Substitutions in a nanobody designed against a Clostridium CutC homolog

The target was the copper homeostasis protein CutC homolog from Clostridium, and the sequence used may represent one domain of it. The binding site spanned several strands, their adjoining loops and a helical surface, and included a number of acidic side chains.

Target sequence: MTIFEACVGNYNEAVLAAEKGANRIELCDNLMEDGTTPSYGTIKKTVEKLDIPVRVIIRPRGGNFTYTKEELEIMKYDVQLCKDLGDHGVVIGAIKDAKLDKEII

Starting nanobody sequence: QVQLVESGGGSVQPGESLRLSCQASGRAVSKLFMAWYRQAPGKQRELVARIYNKGLITYGDSAWGRFTISRDNTRNTVYLQMTSLNVEDTAVYYCNGQERSEDLSLPEENYWGRGTQVTVSS

Modelled complex:
Amino acid sequence: MTIFEACVGNYNEAVLAAEKGANRIELCDNLMEDGTTPSYGTIKKTVEKLDIPVRVIIRPRGGNFTYTKEELEIMKYDVQLCKDLGDHGVVIGAIKDAKLDKEII
Amino acid sequence: QVQLVESGGGSVQPGESLRLSCQASGRAVSKLFMAWYRQAPGKQRELVARIYNKGLITYGDSAWGRFTISRDNTRNTVYLQMTSLNVEDTAVYYCNGQERSEDLSLPEENYWGRGTQVTVSS
Repeated sequence: MTIFEACVGNYNEAVLAAEKGANRIELCDNLMEDGTTPSYGTIKKTVEKLDIPVRVIIRPRGGNFTYTKEELEIMKYDVQLCKDLGDHGVVIGAIKDAKLDKEII
Repeated sequence: QVQLVESGGGSVQPGESLRLSCQASGRAVSKLFMAWYRQAPGKQRELVARIYNKGLITYGDSAWGRFTISRDNTRNTVYLQMTSLNVEDTAVYYCNGQERSEDLSLPEENYWGRGTQVTVSS
């Protein structure tokens, strides 16, 4: 049996991937840019709809992975918003230097 | 047709390192979201690491800090560098490619290799 984690770019793709048997969702916006932070409404609606874990990508923009102090602060706010959603299976992925950064989480 | 062929598996002792390779054909690895999954005996297959088109990397829950995914577009190959291996890392490791849809309403497709065995034992 395979645990499949689907990369998706919006709510509708998340629902479709779950219907097709995905076991976890890696939720992004702007997949053409490798993914950016989805809107809060997208995150909230997705975690309320799905009964499988949702990993939310926290990344303030496309382009390079070298963020300014201001952009890191934006990421911190977005991390806090996801934490405030609580125990609905949200797993936060924050990006620094092209890698997931546990220090920001 | 897309084919993914893993290599580099083997038996090692705890604390040692291995590098896995995934050679792709029939599709450029730069056009796919490439990933490594693993399946330990009696366990479900789980994500280890994923690399996106422009180099963003995400890791599965158990691989953070010890494993590094990388990609060489000229060799059409994706790598998994594993360090500080322990017995819990014993598994078959699978290369995976997920299609990137230009129409984000379309279902995504996956390609799988046959896997390469990694065994960590004293």

None of these nanobodies was made or assayed, and all structures and effects on binding are computed predictions. Residues are numbered sequentially along each chain, not by an antibody scheme.

In the starting model, the binder's CDR2 lay against target E26, E33 and D34, its framework met the target's N-terminal segment, and its CDR3 reached target F4, C7 and E13. Each design was made from the running best and compared with it, beginning with this nanobody. All substitutions were in the binder.

Y52W+N53H+L104W was predicted to impair binding. Binder Y52 had donated a hydrogen bond to target E26, the backbone of binder N53 had bonded to target D34, and binder L104 had rested against target E13. The variant could not be placed reliably, so crowding by the larger rings was only a possible explanation.

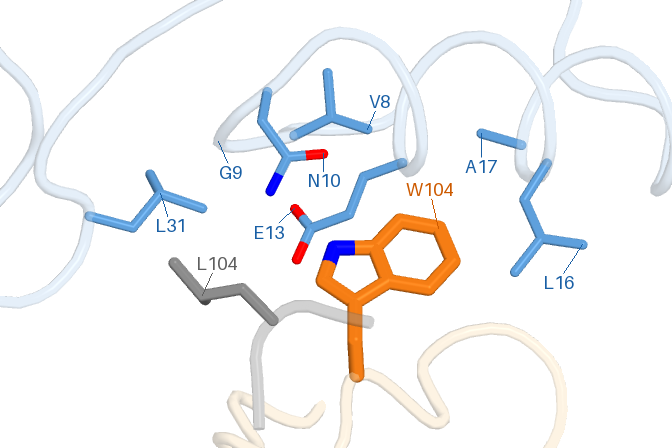
L104W is overlaid on the earlier pose near target E13 and L16, with the old side chain gray, the new one orange and target residues blue. Here and below, any dashes link polar atoms that lie close in one sampled model; a bond that most other predictions lack is treated as absent in the text.

L56D+P107G was expected to be a much weaker binder. Binder L56 had nestled against target D34, R59 and F65, whereas binder P107 only grazed target K20. No dependable pose emerged, but aspartate would remove nonpolar surface and put a negative charge beside target D34.

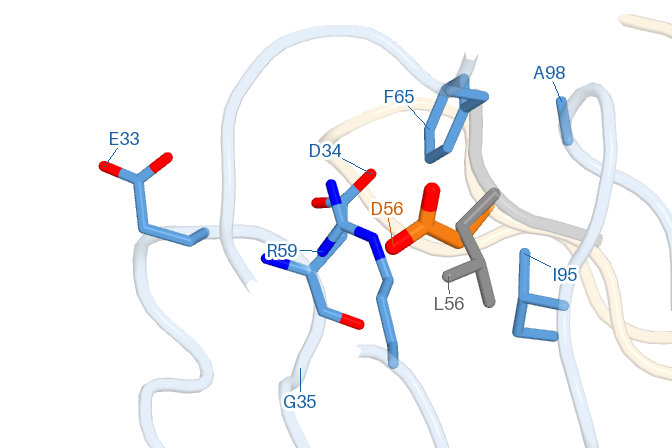
L56D is overlaid on the earlier pose beside target D34, R59 and F65.

With R50Y+Y52I, predicted binding was greatly reduced. Binder R50 had formed a salt bridge with target E26 and a hydrogen bond to the backbone of target E5. The new contacts were uncertain, but losing both the arginine charge and the hydroxyl of binder Y52 plausibly left target E26 short of partners.

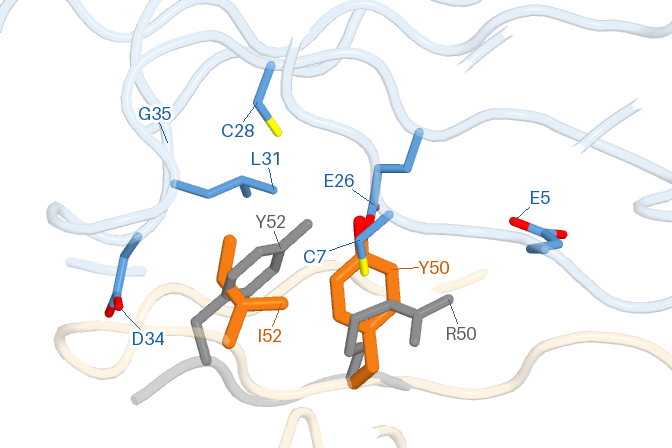
R50Y and Y52I are overlaid on the earlier pose near target E5, C7 and E26.

I57P+E108D was expected to hurt considerably. Binder I57 had only brushed target I95, and binder E108 had no stable partner, so the old contacts did not explain the result. Proline may have distorted the CDR2 backbone, although no reliable model was available to show this.

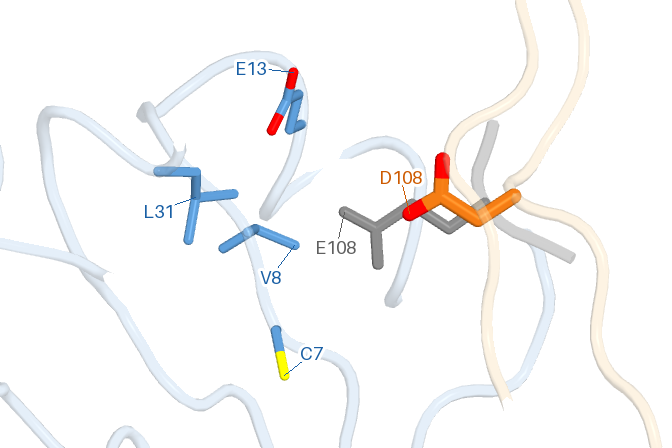
E108D is overlaid on the earlier pose with target C7, V8, E13 and L31.

K54R+S105R+L106V left predicted binding essentially unchanged and was not kept. Arginine at binder position 54 gave up the salt bridge to target E33 but still lay against that residue, and it bonded to the backbone of target M32. Its own backbone bond to target D34 survived, and neither new CDR3 residue made lasting contact.

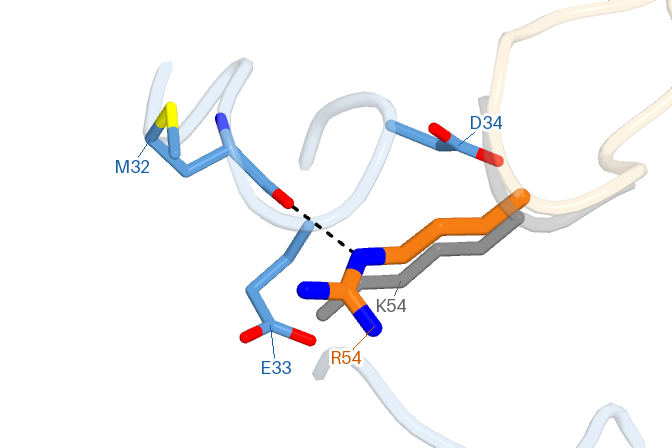
K54R is shown beside target M32, E33 and D34.

Y52F+G55A+T58E was predicted to impair binding severely. The hydroxyls of binder Y52 and T58 had both bonded to target E26, and the backbone of binder G55 to target D34. The variant's placement was unresolved, but removing both hydroxyls and adding a carboxylate near target E26 was a likely liability.

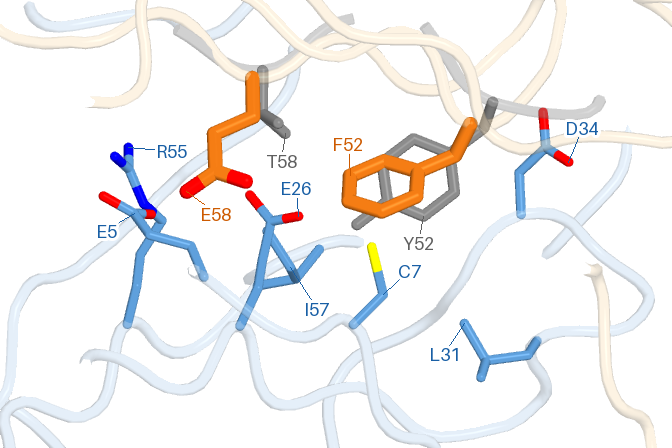
T58E and Y52F are overlaid on the earlier pose near target E26, D34 and R55.

Y52F+N53L+L56I was expected to be a weaker binder. All three original residues had contacted target D34, and their replacements could not be positioned with confidence. Phenylalanine lacks the hydroxyl that bonded to target E26, and β-branched isoleucine may have fitted less well against target R59 and F65.

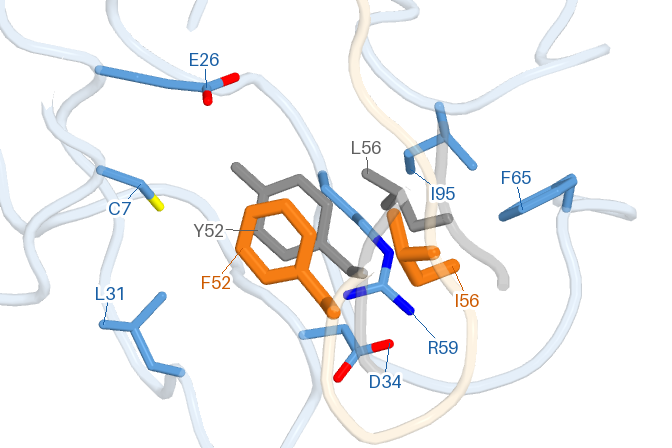
L56I and Y52F are shown with target E26, D34, R59 and F65.

For G55N+T58L, predicted binding was sharply reduced. Leucine could not reproduce the threonine's hydrogen bond to target E26, and replacing glycine may have strained the turn beside target D34. Both explanations remained tentative without a trustworthy pose.

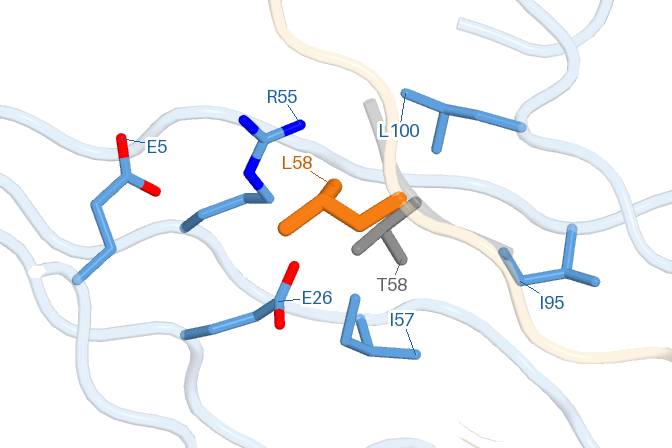
T58L is overlaid on the earlier pose near target E26, R55 and I57.

Y52Q+S105L was expected to hurt. Binder Y52 had lain against target C7 and D34 while bonding to target E26, and binder S105 had scarcely reached target L16. Glutamine can donate hydrogen bonds but may have lacked the ring's reach and packing; its actual contacts could not be established.

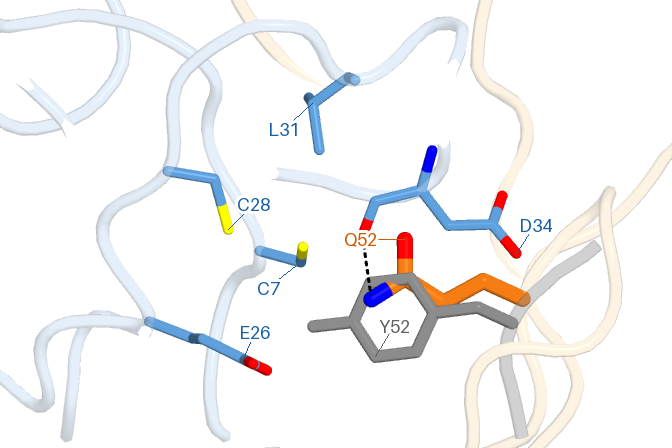
Y52Q is shown with target C7, E26 and D34.

G55H+N110E was predicted to impair binding markedly. Binder G55 had bonded through its backbone to target D34, and binder N110 had leaned on target F4. The modelled arrangement was unreliable, leaving either bulk in the turn or charge beside the aromatic ring as a possible cause.

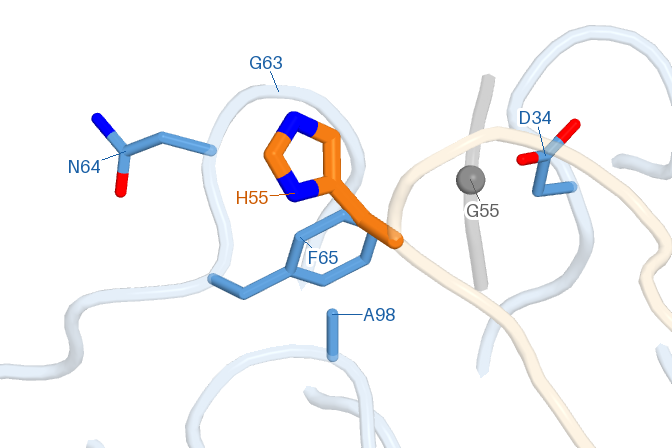
G55H is overlaid on the earlier pose near target D34, N64 and F65.

L104G+P107L+E108Y was predicted to improve binding and replaced the starting nanobody as the running best. The contact between binder L104 and target E13 disappeared, and none of the new residues touched the target steadily. The binder shifted, bringing its W64 against target A98 and its W112 against target F4 in place of its N110. The benefit therefore appeared indirect and could not be assigned to one substitution.

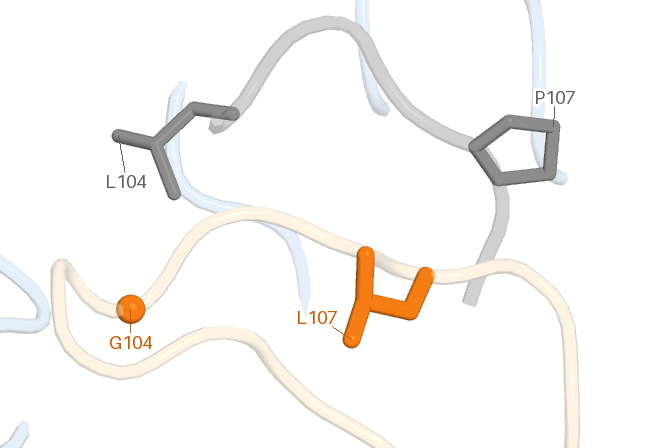
L104G and P107L are shown with the earlier binder overlaid on the variant's pose, with no target residue close enough to draw.

After K54L+D103E, predicted binding was about the same, and the running best stood. Leucine lost the lysine's bonds to target M32 and E33 but kept the backbone bond to target D34, while binder position 103 stayed out of contact. A salt bridge between binder D61 and target R24 also disappeared. The charge at binder position 54 thus seemed dispensable.

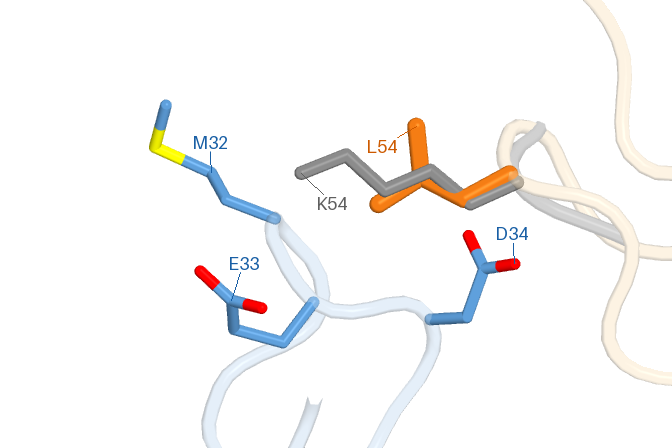
K54L is shown beside target M32, E33 and D34.

I57T+L107I was expected to be a stronger binder and was carried forward. Binder I57 had been resting on target K96, but neither new residue had a consistent partner. The pose moved, giving binder R50 a salt bridge to target E5 and bringing binder R45 and Q98 against target I3 and F4, respectively. These gains may have outweighed losses that included the backbone bond from binder Y59 to target R55.

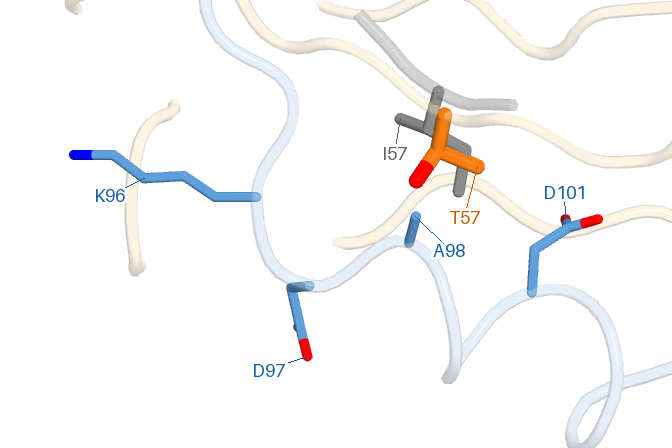
I57T is shown near target K96, D97 and A98.

T58S+N110T reduced predicted binding. Binder position 58 remained in marginal contact with target E26, and binder position 110 still met target F4. Elsewhere, binder Y108 replaced L106 against target L16, but the contacts offered no clear explanation.

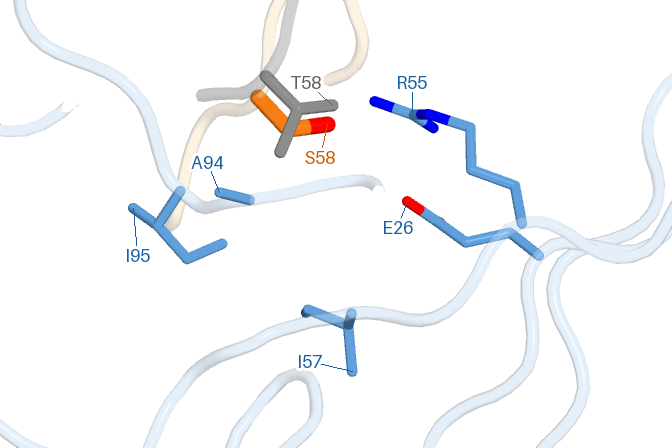
T58S is shown with target E26, R55 and I57.

Y52F+T57L+N110T was expected to hurt substantially. Phenylalanine lay against target C7 and D34 without the hydrogen bond to target E26, leucine only skimmed target A94 to D97, and threonine made little contact with target F4. The pose shifted, and binder R50 lost its salt bridge to target E5. A new bond from binder T58 to target E26 apparently did not compensate.

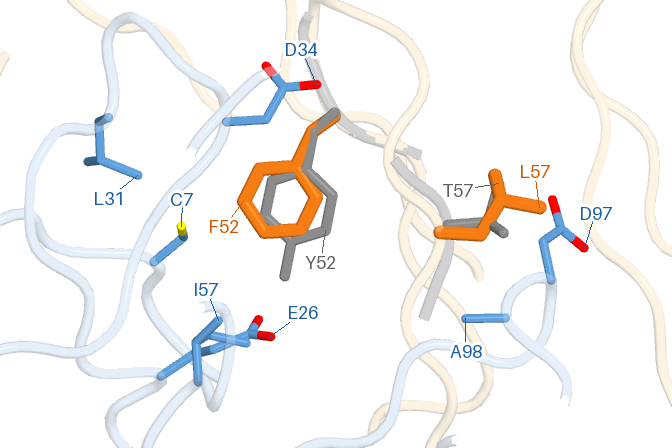
Y52F and T57L are shown with target C7, E26, D34 and D97.

I51K+L56F+T57A was predicted to impair binding. Phenylalanine retained the leucine's partners, alanine grazed target A94, and binder position 51 stayed off the interface. Binder F33 lost contact with target L31, as did binder Q98 and N110 with target F4, suggesting that the effect spread beyond CDR2.

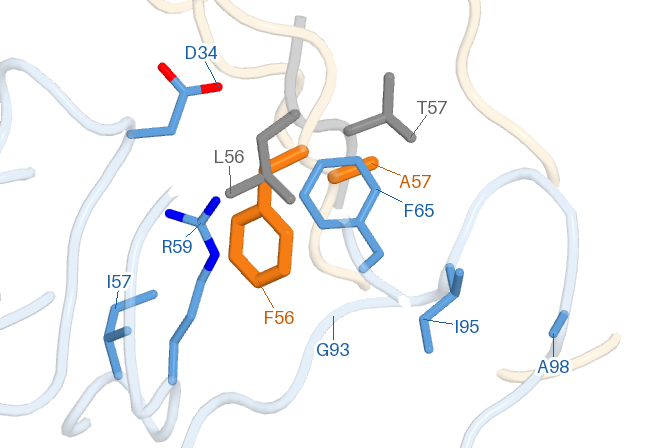
L56F and T57A are shown near target D34, R59, F65 and I95.

With Y52K+K54R, predicted binding was effectively unchanged, and neither substitution was retained. Lysine replaced the tyrosine's hydrogen bond to target E26 with a salt bridge and also bonded to the backbone of target D34. Arginine preserved the interactions of binder K54. The result suggested that binder position 52 could do without a ring if a long donor still reached target E26.

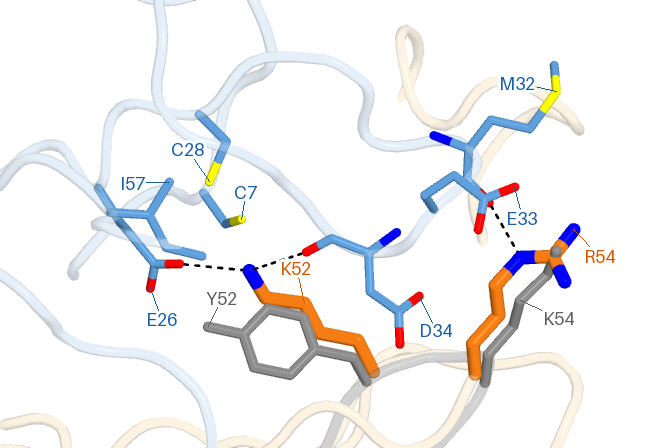
K54R and Y52K are shown with target E26, M32, E33 and D34.

N53P+R100M was expected to help and became the running best. Proline gave up a backbone hydrogen bond to target D34, while methionine exchanged a salt bridge with target E13 for packing against target M32. Binder Y37 and Y108 gained contacts with target F4 and K20, respectively. Added nonpolar contact or a stiffer CDR2 could have been responsible, but the two were not separated.

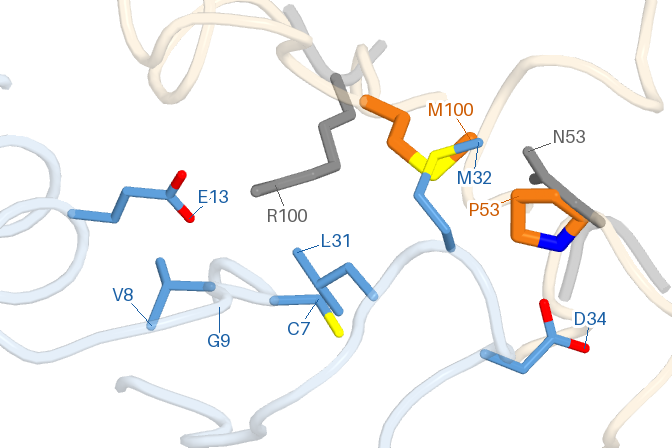
R100M and N53P are shown with target E13, M32 and D34.

G55D+Q98H was expected to be a weaker binder. Aspartate kept the backbone bond to target D34, and histidine kept the glutamine's contacts with target F4, A6 and C7. The contacts thus did not account for the decline, although strain in the turn or repulsion from target D34 was possible.

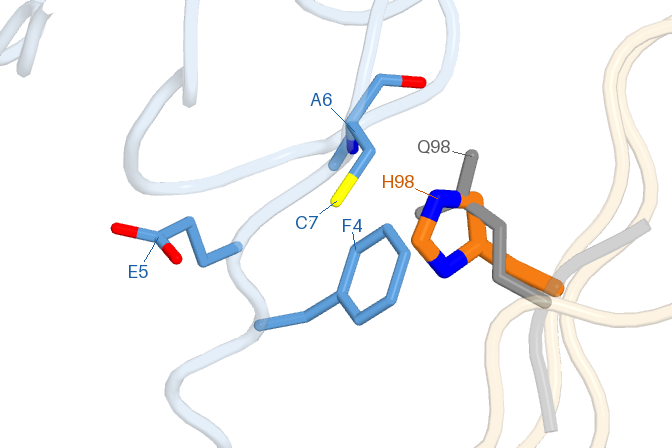
Q98H is shown beside target F4, A6 and C7.

The best design overall carried N53P+I57T+R100M+L104G+P107I+E108Y and was predicted to bind far better than the starting nanobody. Its interface was modelled with moderate confidence.

Final nanobody sequence: QVQLVESGGGSVQPGESLRLSCQASGRAVSKLFMAWYRQAPGKQRELVARIYPKGLTTYGDSAWGRFTISRDNTRNTVYLQMTSLNVEDTAVYYCNGQEMSEDGSLIYENYWGRGTQVTVSS

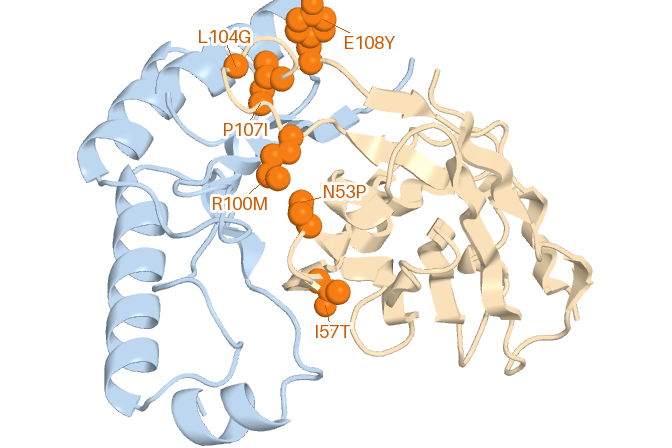
The final complex is shown with the target pale blue, the binder pale orange and side chains that differ from the start as orange spheres.

Taken together, the predictions favored a binder that met this target's acidic residues with positive charge and hydrogen-bond donors. In the final model, binder R50 paired with target E5 and E26, and binder Y52 bonded to target E26, a role that lysine also appeared able to fill. The backbone of binder residues 54 to 56 held target D34, with glycine preferred at binder position 55 and leucine at 56 against target R59 and F65. Binder position 54 tolerated lysine, arginine or leucine.

Around this polar center, the favored design relied largely on packing. Binder Y37, N96, Q98, N110 and W112 surrounded target F4, binder F33 covered target C7 and L31, and binder M100 met target M32. Binder I107 and Y108 lay along the target helix, while binder T57 made a backbone bond to target A94 and binder T58 rested on target V91. The predictions disfavored acidic substitutions at binder positions 55, 56 and 58, proline at 57, any tested replacement of binder G55 or T58, and loss of the side chains that bonded to target E26. Because substitutions were always made in groups, these preferences remain inferences from combinations.